Designing an antibody Fv against a DUF6894 protein

The starting binder covers a surface of strands, an acidic loop and one side of a helix on its target, a bacterial DUF6894 domain-containing protein.

Target sequence: MPIFFIHSRRGGEIVRDVEGQELPGLEAAQAAATATVRELLADEIKHAKGPTLEAMIIADENGKELMTVRAKDILPEPLK

Starting design: VH: EVQLVESGGGLVKPGGSLKLSCAASGFDFSKYGMSWVRQTPEKRLEWVAMIRRNGGRTYYPDSVKGRFTISRDNAKNTLYLQMSSLRSEDTAMYYCARVFSFRGLDYWGQGTLVTVSA VL: DIQMTQSPASQSASLGESVTITCLASQTIDLSLAWYQQKPGKSPQLLIYAASMLRDGVPSRFSGSGSGTKFSFKISSLQAEDFVSYYCQQYWSPPTTFGGGTKLEIK

This is the structural model for those sequences.
């Protein structure tokens, strides 16, 4: 099962996923990234500090970026 | 309600072995990576092992590589640290901690003391 | 390995003052940094992740800033319970190393 790393970007800077997850494919990695966006944005609303979450970056084991999930694309229109 | 409870610490002679356990409750253990972190008598914190949520990959610093083995049993909600070839510098409080991606170690146990002396 | 240099090792201050603790990384770690508080006889507790994001329930007098190689942790309007130990930790790459710690003491 391939390994995906789901990093986040805030203020143009990276918060790395050092653990990684074994997932059946890129669709599963995208679903995991989407769920993480929702979790992090909920936390951000409660605390409102620091640079806002911009995106999750899905990478492979070699660091190749496979997909970007933008936080704007997950938020409902009034919160964008 | 997240709880992590370490056990298995004690006094052991140099060259000896010891196996630590960490019982997890209050969360879905299988969805989180886990880590062991030790605190020396000088109060320094040192990460000593990490294991992915599925148990597929483990990570160690050079100071313990080849001597320590992290493992988990997701059916029993238990994390383990097998320590061998123990040295006096391995004397520390050993904490079990939950890895939360992008957030560090968000929950820690109370620790179990390992003392290595002649 | 990424080395984290935390300063000062100890700091004295009075109630109501502000203090700043610094961590320097030996290479860039972008925002992959956490701050922990440790009370005597207790395990560390996560206060700040992603360099500046407060964990739920952490008082707003705590803040973090910085990116890349230089990070700051600030406590404004010190309360009695804040005179304990603090640690940074990088999460850029394994081994995920800690700073040496800062003991904050009441004057």

Every structure and effect described here comes from a computed prediction, with nothing measured. Numbering is sequential along each chain. Binder residues are marked VH or VL, and unmarked residues are the target's. Each design is made from, and compared with, the best so far, called the working design.

1. Q: What happens with VH F102→H in CDR-H3 and VL M53→Q in CDR-L2? A: The pair is predicted to bind far better and becomes the working design. VH F102 packs between the strands and helix. Histidine keeps H7, T36 and M56, leaves V15 through D17, reaches L40 and hydrogen-bonds to the I6 backbone. VL Q53 still lies against R10 and E44, adding hydrogen bonds to the K49 and P51 backbones. Both plausibly satisfy backbone polar groups, though their shares of the gain are unknown.

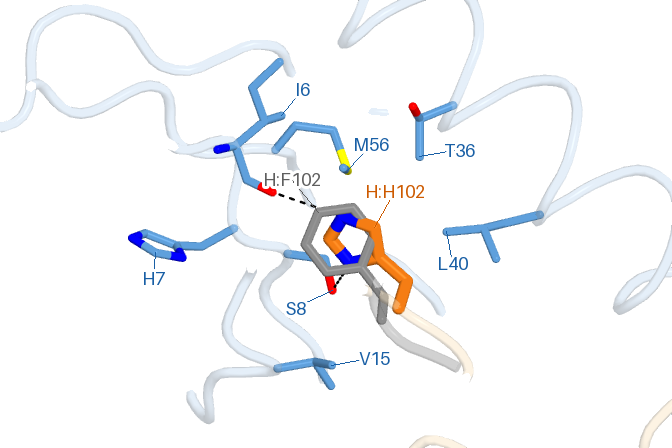
VH F102→H near I6, H7, T36, L40 and M56, with the old side chain gray, the new one orange and the target's residues blue. Dashes in these pictures mark polar contacts in a single prediction; only those that persist from model to model count as bonds in the text.

2. Q: How does VL W92→D in CDR-L3 fare? A: It is predicted to be harmful. Aspartate keeps the backbone hydrogen bond to R16 and adds a salt bridge, but gives up tryptophan's packing on I14 and R16. VL D30 also loses its hydrogen bond to I14. Broad ring contact seems worth more here than a charge pair.

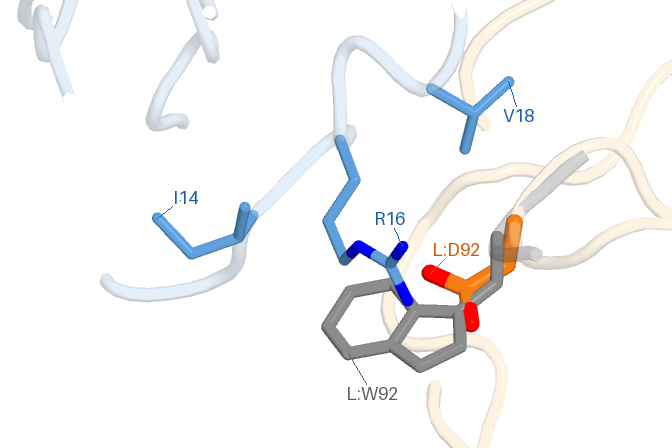
VL W92→D beside I14, R16 and V18.

3. Q: What about VH Y59→K in CDR-H2, VH S101→P in CDR-H3 and VL W92→F? A: This design comes out far behind in the prediction. Lysine gains a hydrogen bond to the V18 backbone, but proline cannot make serine's bond to D17, and phenylalanine retains only packing on R16. VH R53 also loses its salt bridge with E19. Any of these losses could contribute.

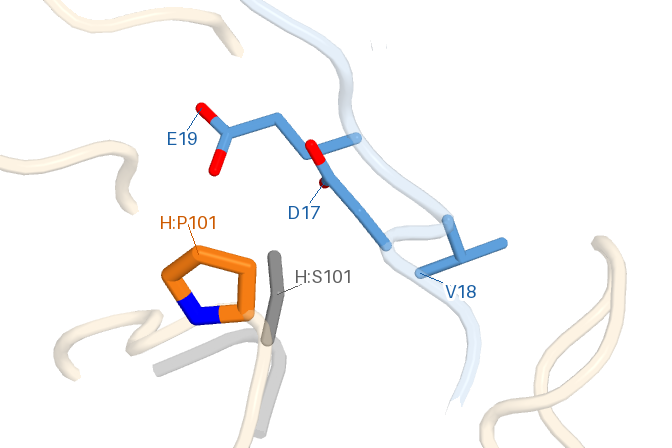
VH S101→P with D17, V18 and E19.

4. Q: What follows from VH R53→G in CDR-H2 and VL Y49→W in the framework? A: The predicted effect is negative. Glycine gives up arginine's salt bridge with E19 and packing on Q21. Tryptophan rests on R10 and L40 but lacks tyrosine's hydrogen bond to E44. Both remove a partner for an acidic side chain, a likely cost.

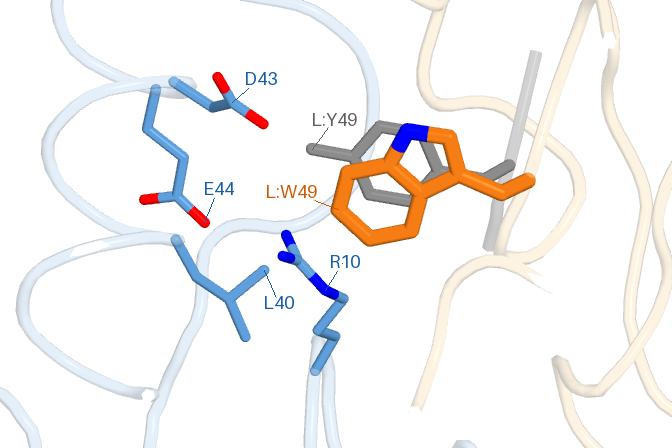
VL Y49→W among R10, L40, D43 and E44.

5. Q: How do VL L31→D, VL Q53→Y and VL Y91→E, one in each light-chain CDR, perform? A: They make a far poorer predicted binder, whose placement is too uncertain to assign new contacts. In the working design, VL L31 packs on R10 and E13, VL Q53 bonds to the K49 and P51 backbones, and VL Y91 covers V15. Acids near E13 and the nonpolar V15 may be unwelcome, but that is conjecture.

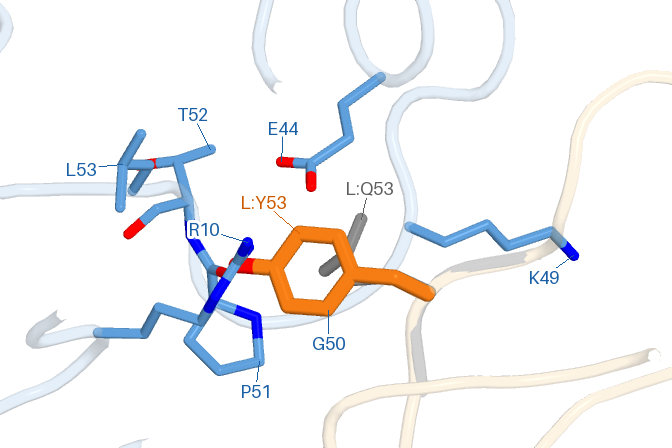
VL Q53→Y, overlaid on the working design's pose, near R10, E44, K49 and P51.

6. Q: What is the effect of VH R103→L in CDR-H3 with VL Y49→W and VL Y91→M? A: The combination is predicted to bind worse. Arginine forms salt bridges with E39 and D43 on the helix, whereas leucine finds no stable contact. Tryptophan again trades the E44 bond for packing on R10 and L40, and methionine leaves V15. Lost pairing with the helix's acids is one plausible cause.

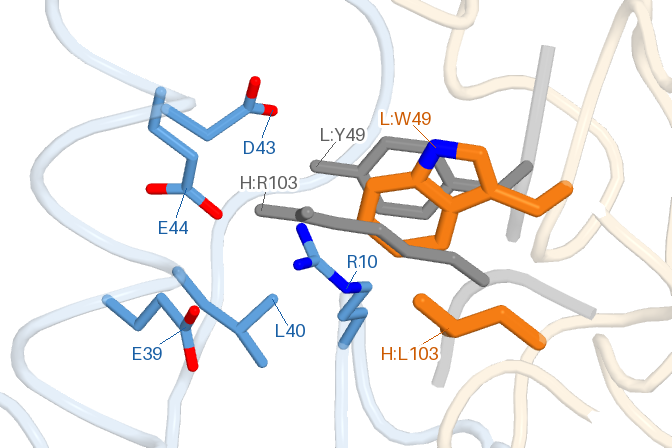
VL Y49→W and VH R103→L with R10, E39, L40, D43 and E44.

7. Q: What does VH F100→H in CDR-H3 do? A: It is predicted to be helpful and joins the working design. Phenylalanine packs on E39 and L40. Histidine lets go of L40 but both packs on and hydrogen-bonds to E39. A ring that donates a hydrogen bond appears to suit this carboxylate better.

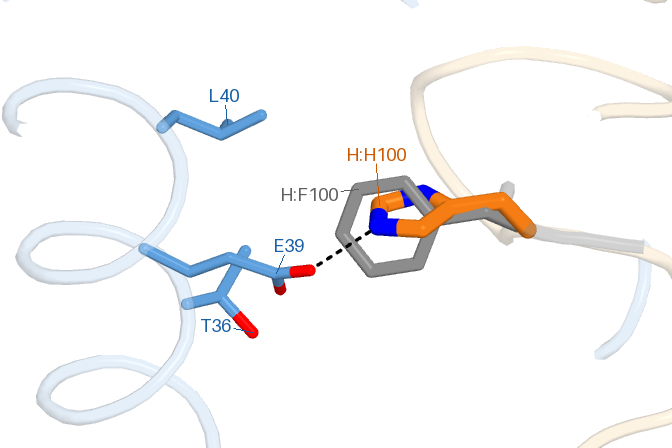
VH F100→H beside T36, E39 and L40.

8. Q: What about VH N54→D and VH Y59→R in CDR-H2, plus VL D30→Q in CDR-L1? A: The trio comes out ahead in the prediction, and all three are carried forward. Glutamine removes a negative charge beside E13 while keeping the I14 backbone bond, and VH H102 gains a hydrogen bond to S8. However, VH D54 swaps a hydrogen bond with E22 for likely repulsion, and VH R59 only grazes V18. Relief near E13 may help, but no replacement is tested alone.

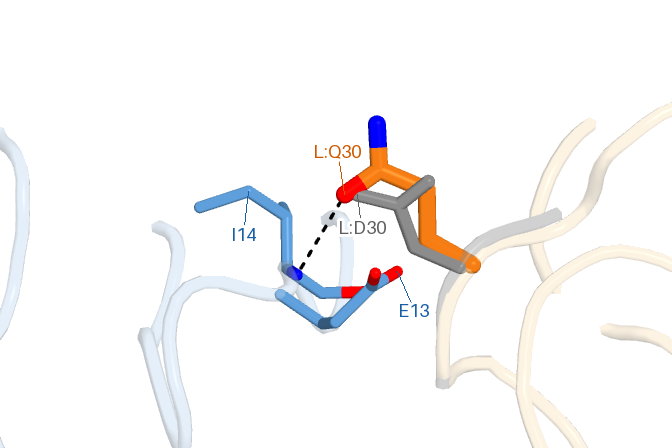
VL D30→Q next to E13 and I14.

9. Q: How do VL I29→Y and VL L31→F in CDR-L1 fare with VL P94→Y in CDR-L3? A: The result is a poorer predicted binder. VL Y29 loses a marginal touch on I14, VL F31 keeps leucine's contacts and adds P51, and VL Y94 packs on V18 as proline does. These contacts do not explain the decline.

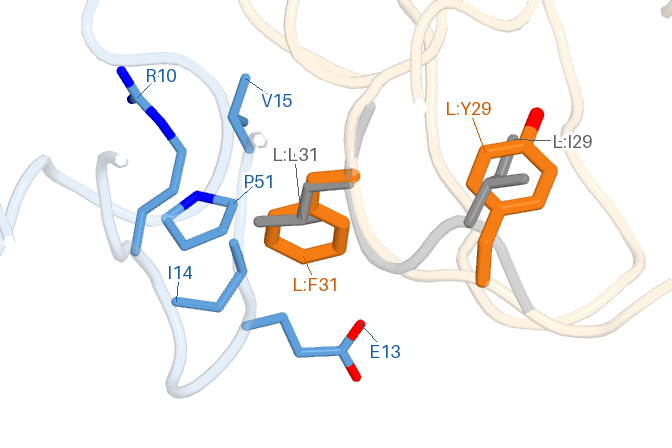
VL L31→F and VL I29→Y near R10, E13, I14 and P51.

10. Q: What happens with VL Y49→F alone? A: The predicted effect is negative. The ring stays on L40 but, without its hydroxyl, loses both the hydrogen bond and packing with E44. Tryptophan also misses that bond, supporting the idea that the hydroxyl matters.

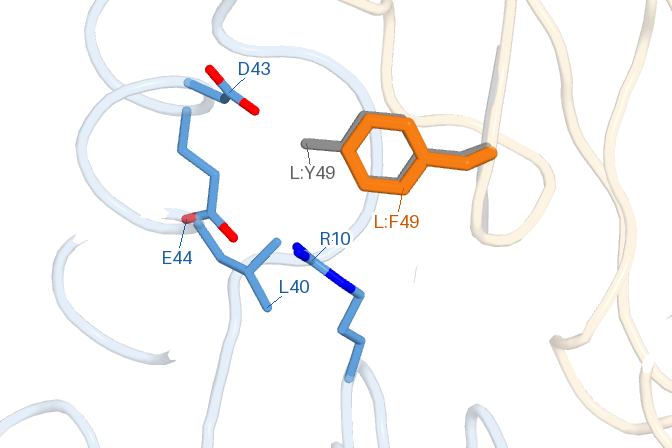
VL Y49→F with L40, D43 and E44.

11. Q: How does VH H102→Y compare? A: It is predicted to bind worse. Tyrosine keeps the I6 backbone bond and packs on T36, L40 and M56, but loses the S8 hydrogen bond and contact with H7. Neighboring CDR-H3 residues shed packing too, suggesting that the larger ring fits less comfortably.

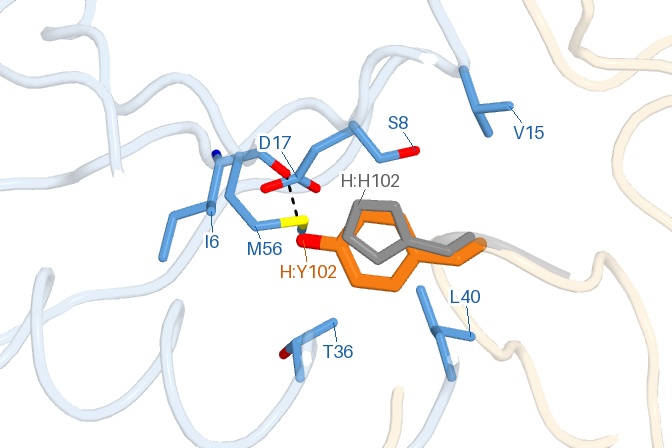
VH H102→Y among I6, S8, T36, L40 and M56.

12. Q: What comes of VH R52→Y in CDR-H2, VH H102→D and VL S93→P in CDR-L3? A: Together they are predicted to be very harmful. Aspartate bonds to S8 and pairs with R10, yet abandons the I6 backbone, H7, T36 and M56. Tyrosine packs on E19 like arginine, while proline loses only glancing contacts. Underfilling the site between strands and helix is a likely contributor, as are lost CDR-L1 bonds to I14 and R16.

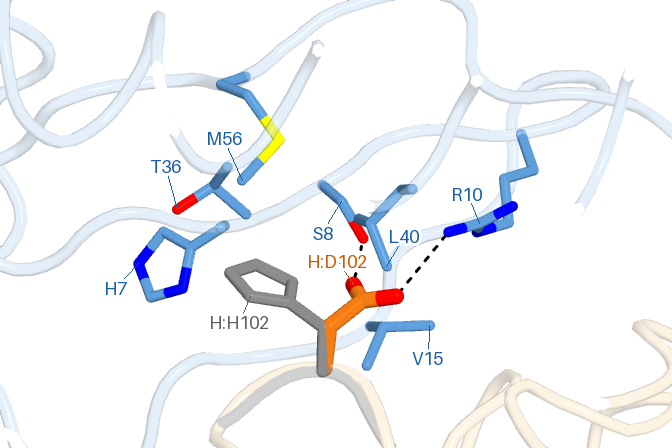
VH H102→D near H7, S8, R10, T36, L40 and M56.

13. Q: What do VH R53→K and VH S101→T do? A: They are predicted to be harmless but bring no clear gain, so the working design stays. Lysine preserves the hydrogen bond to Q21, and threonine packs on D17 without serine's bond. A new salt bridge between VH R52 and E22 may offset the loss.

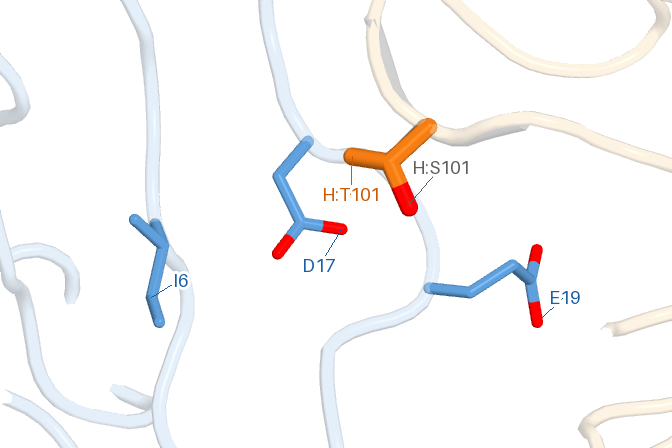
VH S101→T with I6, D17 and E19.

14. Q: What about VH R59→Y, VH H102→Y and VL Q53→N? A: This design is predicted to bind much worse. VH position 59 stays peripheral, and VH Y102 again misses the S8 bond. Asparagine, one carbon shorter than glutamine, loses the K49 and P51 backbone bonds and E44 packing. That shorter reach may add to the cost tyrosine shows alone.

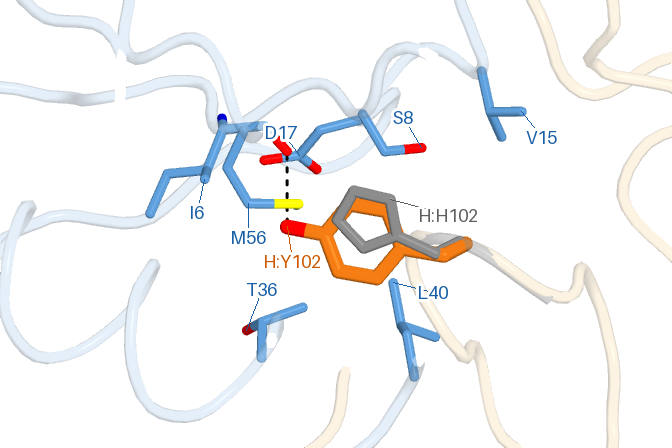
VH H102→Y beside I6, T36, L40 and M56.

15. Q: How do VH R52→K, VL A50→V in CDR-L2 and VL Y91→F perform? A: They come out far behind in the prediction. Lysine still packs on E19, and valine adds V15 to alanine's contact with R10. Phenylalanine, though, leaves V15, and VH H102 loses S8. Crowding around V15 is possible, but the contacts do not clearly account for so large a drop.

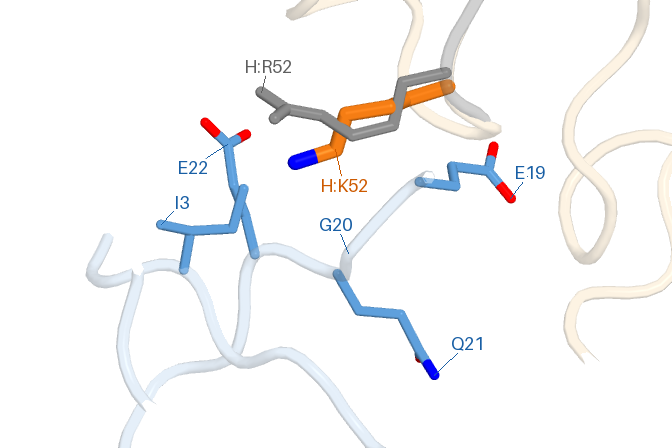
VH R52→K with I3, E19, G20, Q21 and E22.

The best overall is design 8, a far better predicted binder than the start, with a confidently modelled interface. It carries VH N54→D, VH Y59→R, VH F100→H, VH F102→H, VL D30→Q and VL M53→Q.

Final design: VH: EVQLVESGGGLVKPGGSLKLSCAASGFDFSKYGMSWVRQTPEKRLEWVAMIRRDGGRTRYPDSVKGRFTISRDNAKNTLYLQMSSLRSEDTAMYYCARVHSHRGLDYWGQGTLVTVSA VL: DIQMTQSPASQSASLGESVTITCLASQTIQLSLAWYQQKPGKSPQLLIYAASQLRDGVPSRFSGSGSGTKFSFKISSLQAEDFVSYYCQQYWSPPTTFGGGTKLEIK

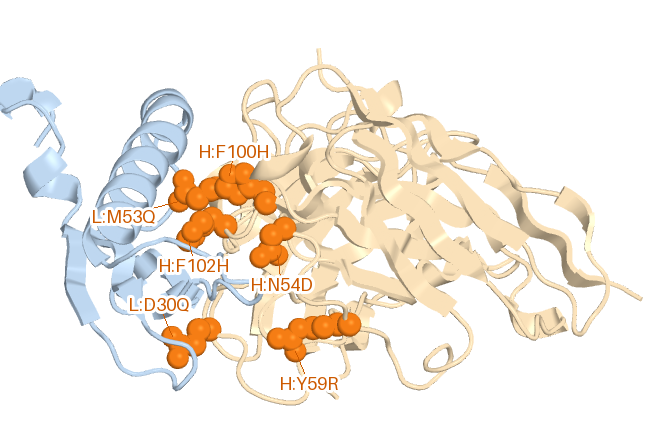
The final complex, with the target pale blue, the binder pale orange and side chains that differ from the start as orange spheres.

The predictions favor side chains that both pack and hydrogen-bond. Between strands and helix, that means a compact polar ring, VH H102, bonding to S8 and the I6 backbone. Along the acidic helix, they favor donors and positive charge: VH H100 at E39, VH R103 at E39 and D43, and VL Y49 at E44. VL W92 supplies a broad ring over I14 and R16. Evidence from combined replacements also supports the reach of VL Q53 toward K49 and P51, a neutral VL Q30 beside E13, and VL Y91 over V15.

The predictions disfavor tyrosine at VH 102, removing the VL Y49 hydroxyl, and trading ring packing for a salt bridge, as at VL 92 and possibly VH 102. Extra bulk in CDR-L1 and stripping arginine from beside the target's acids also look unpromising, though both are tested only in combination.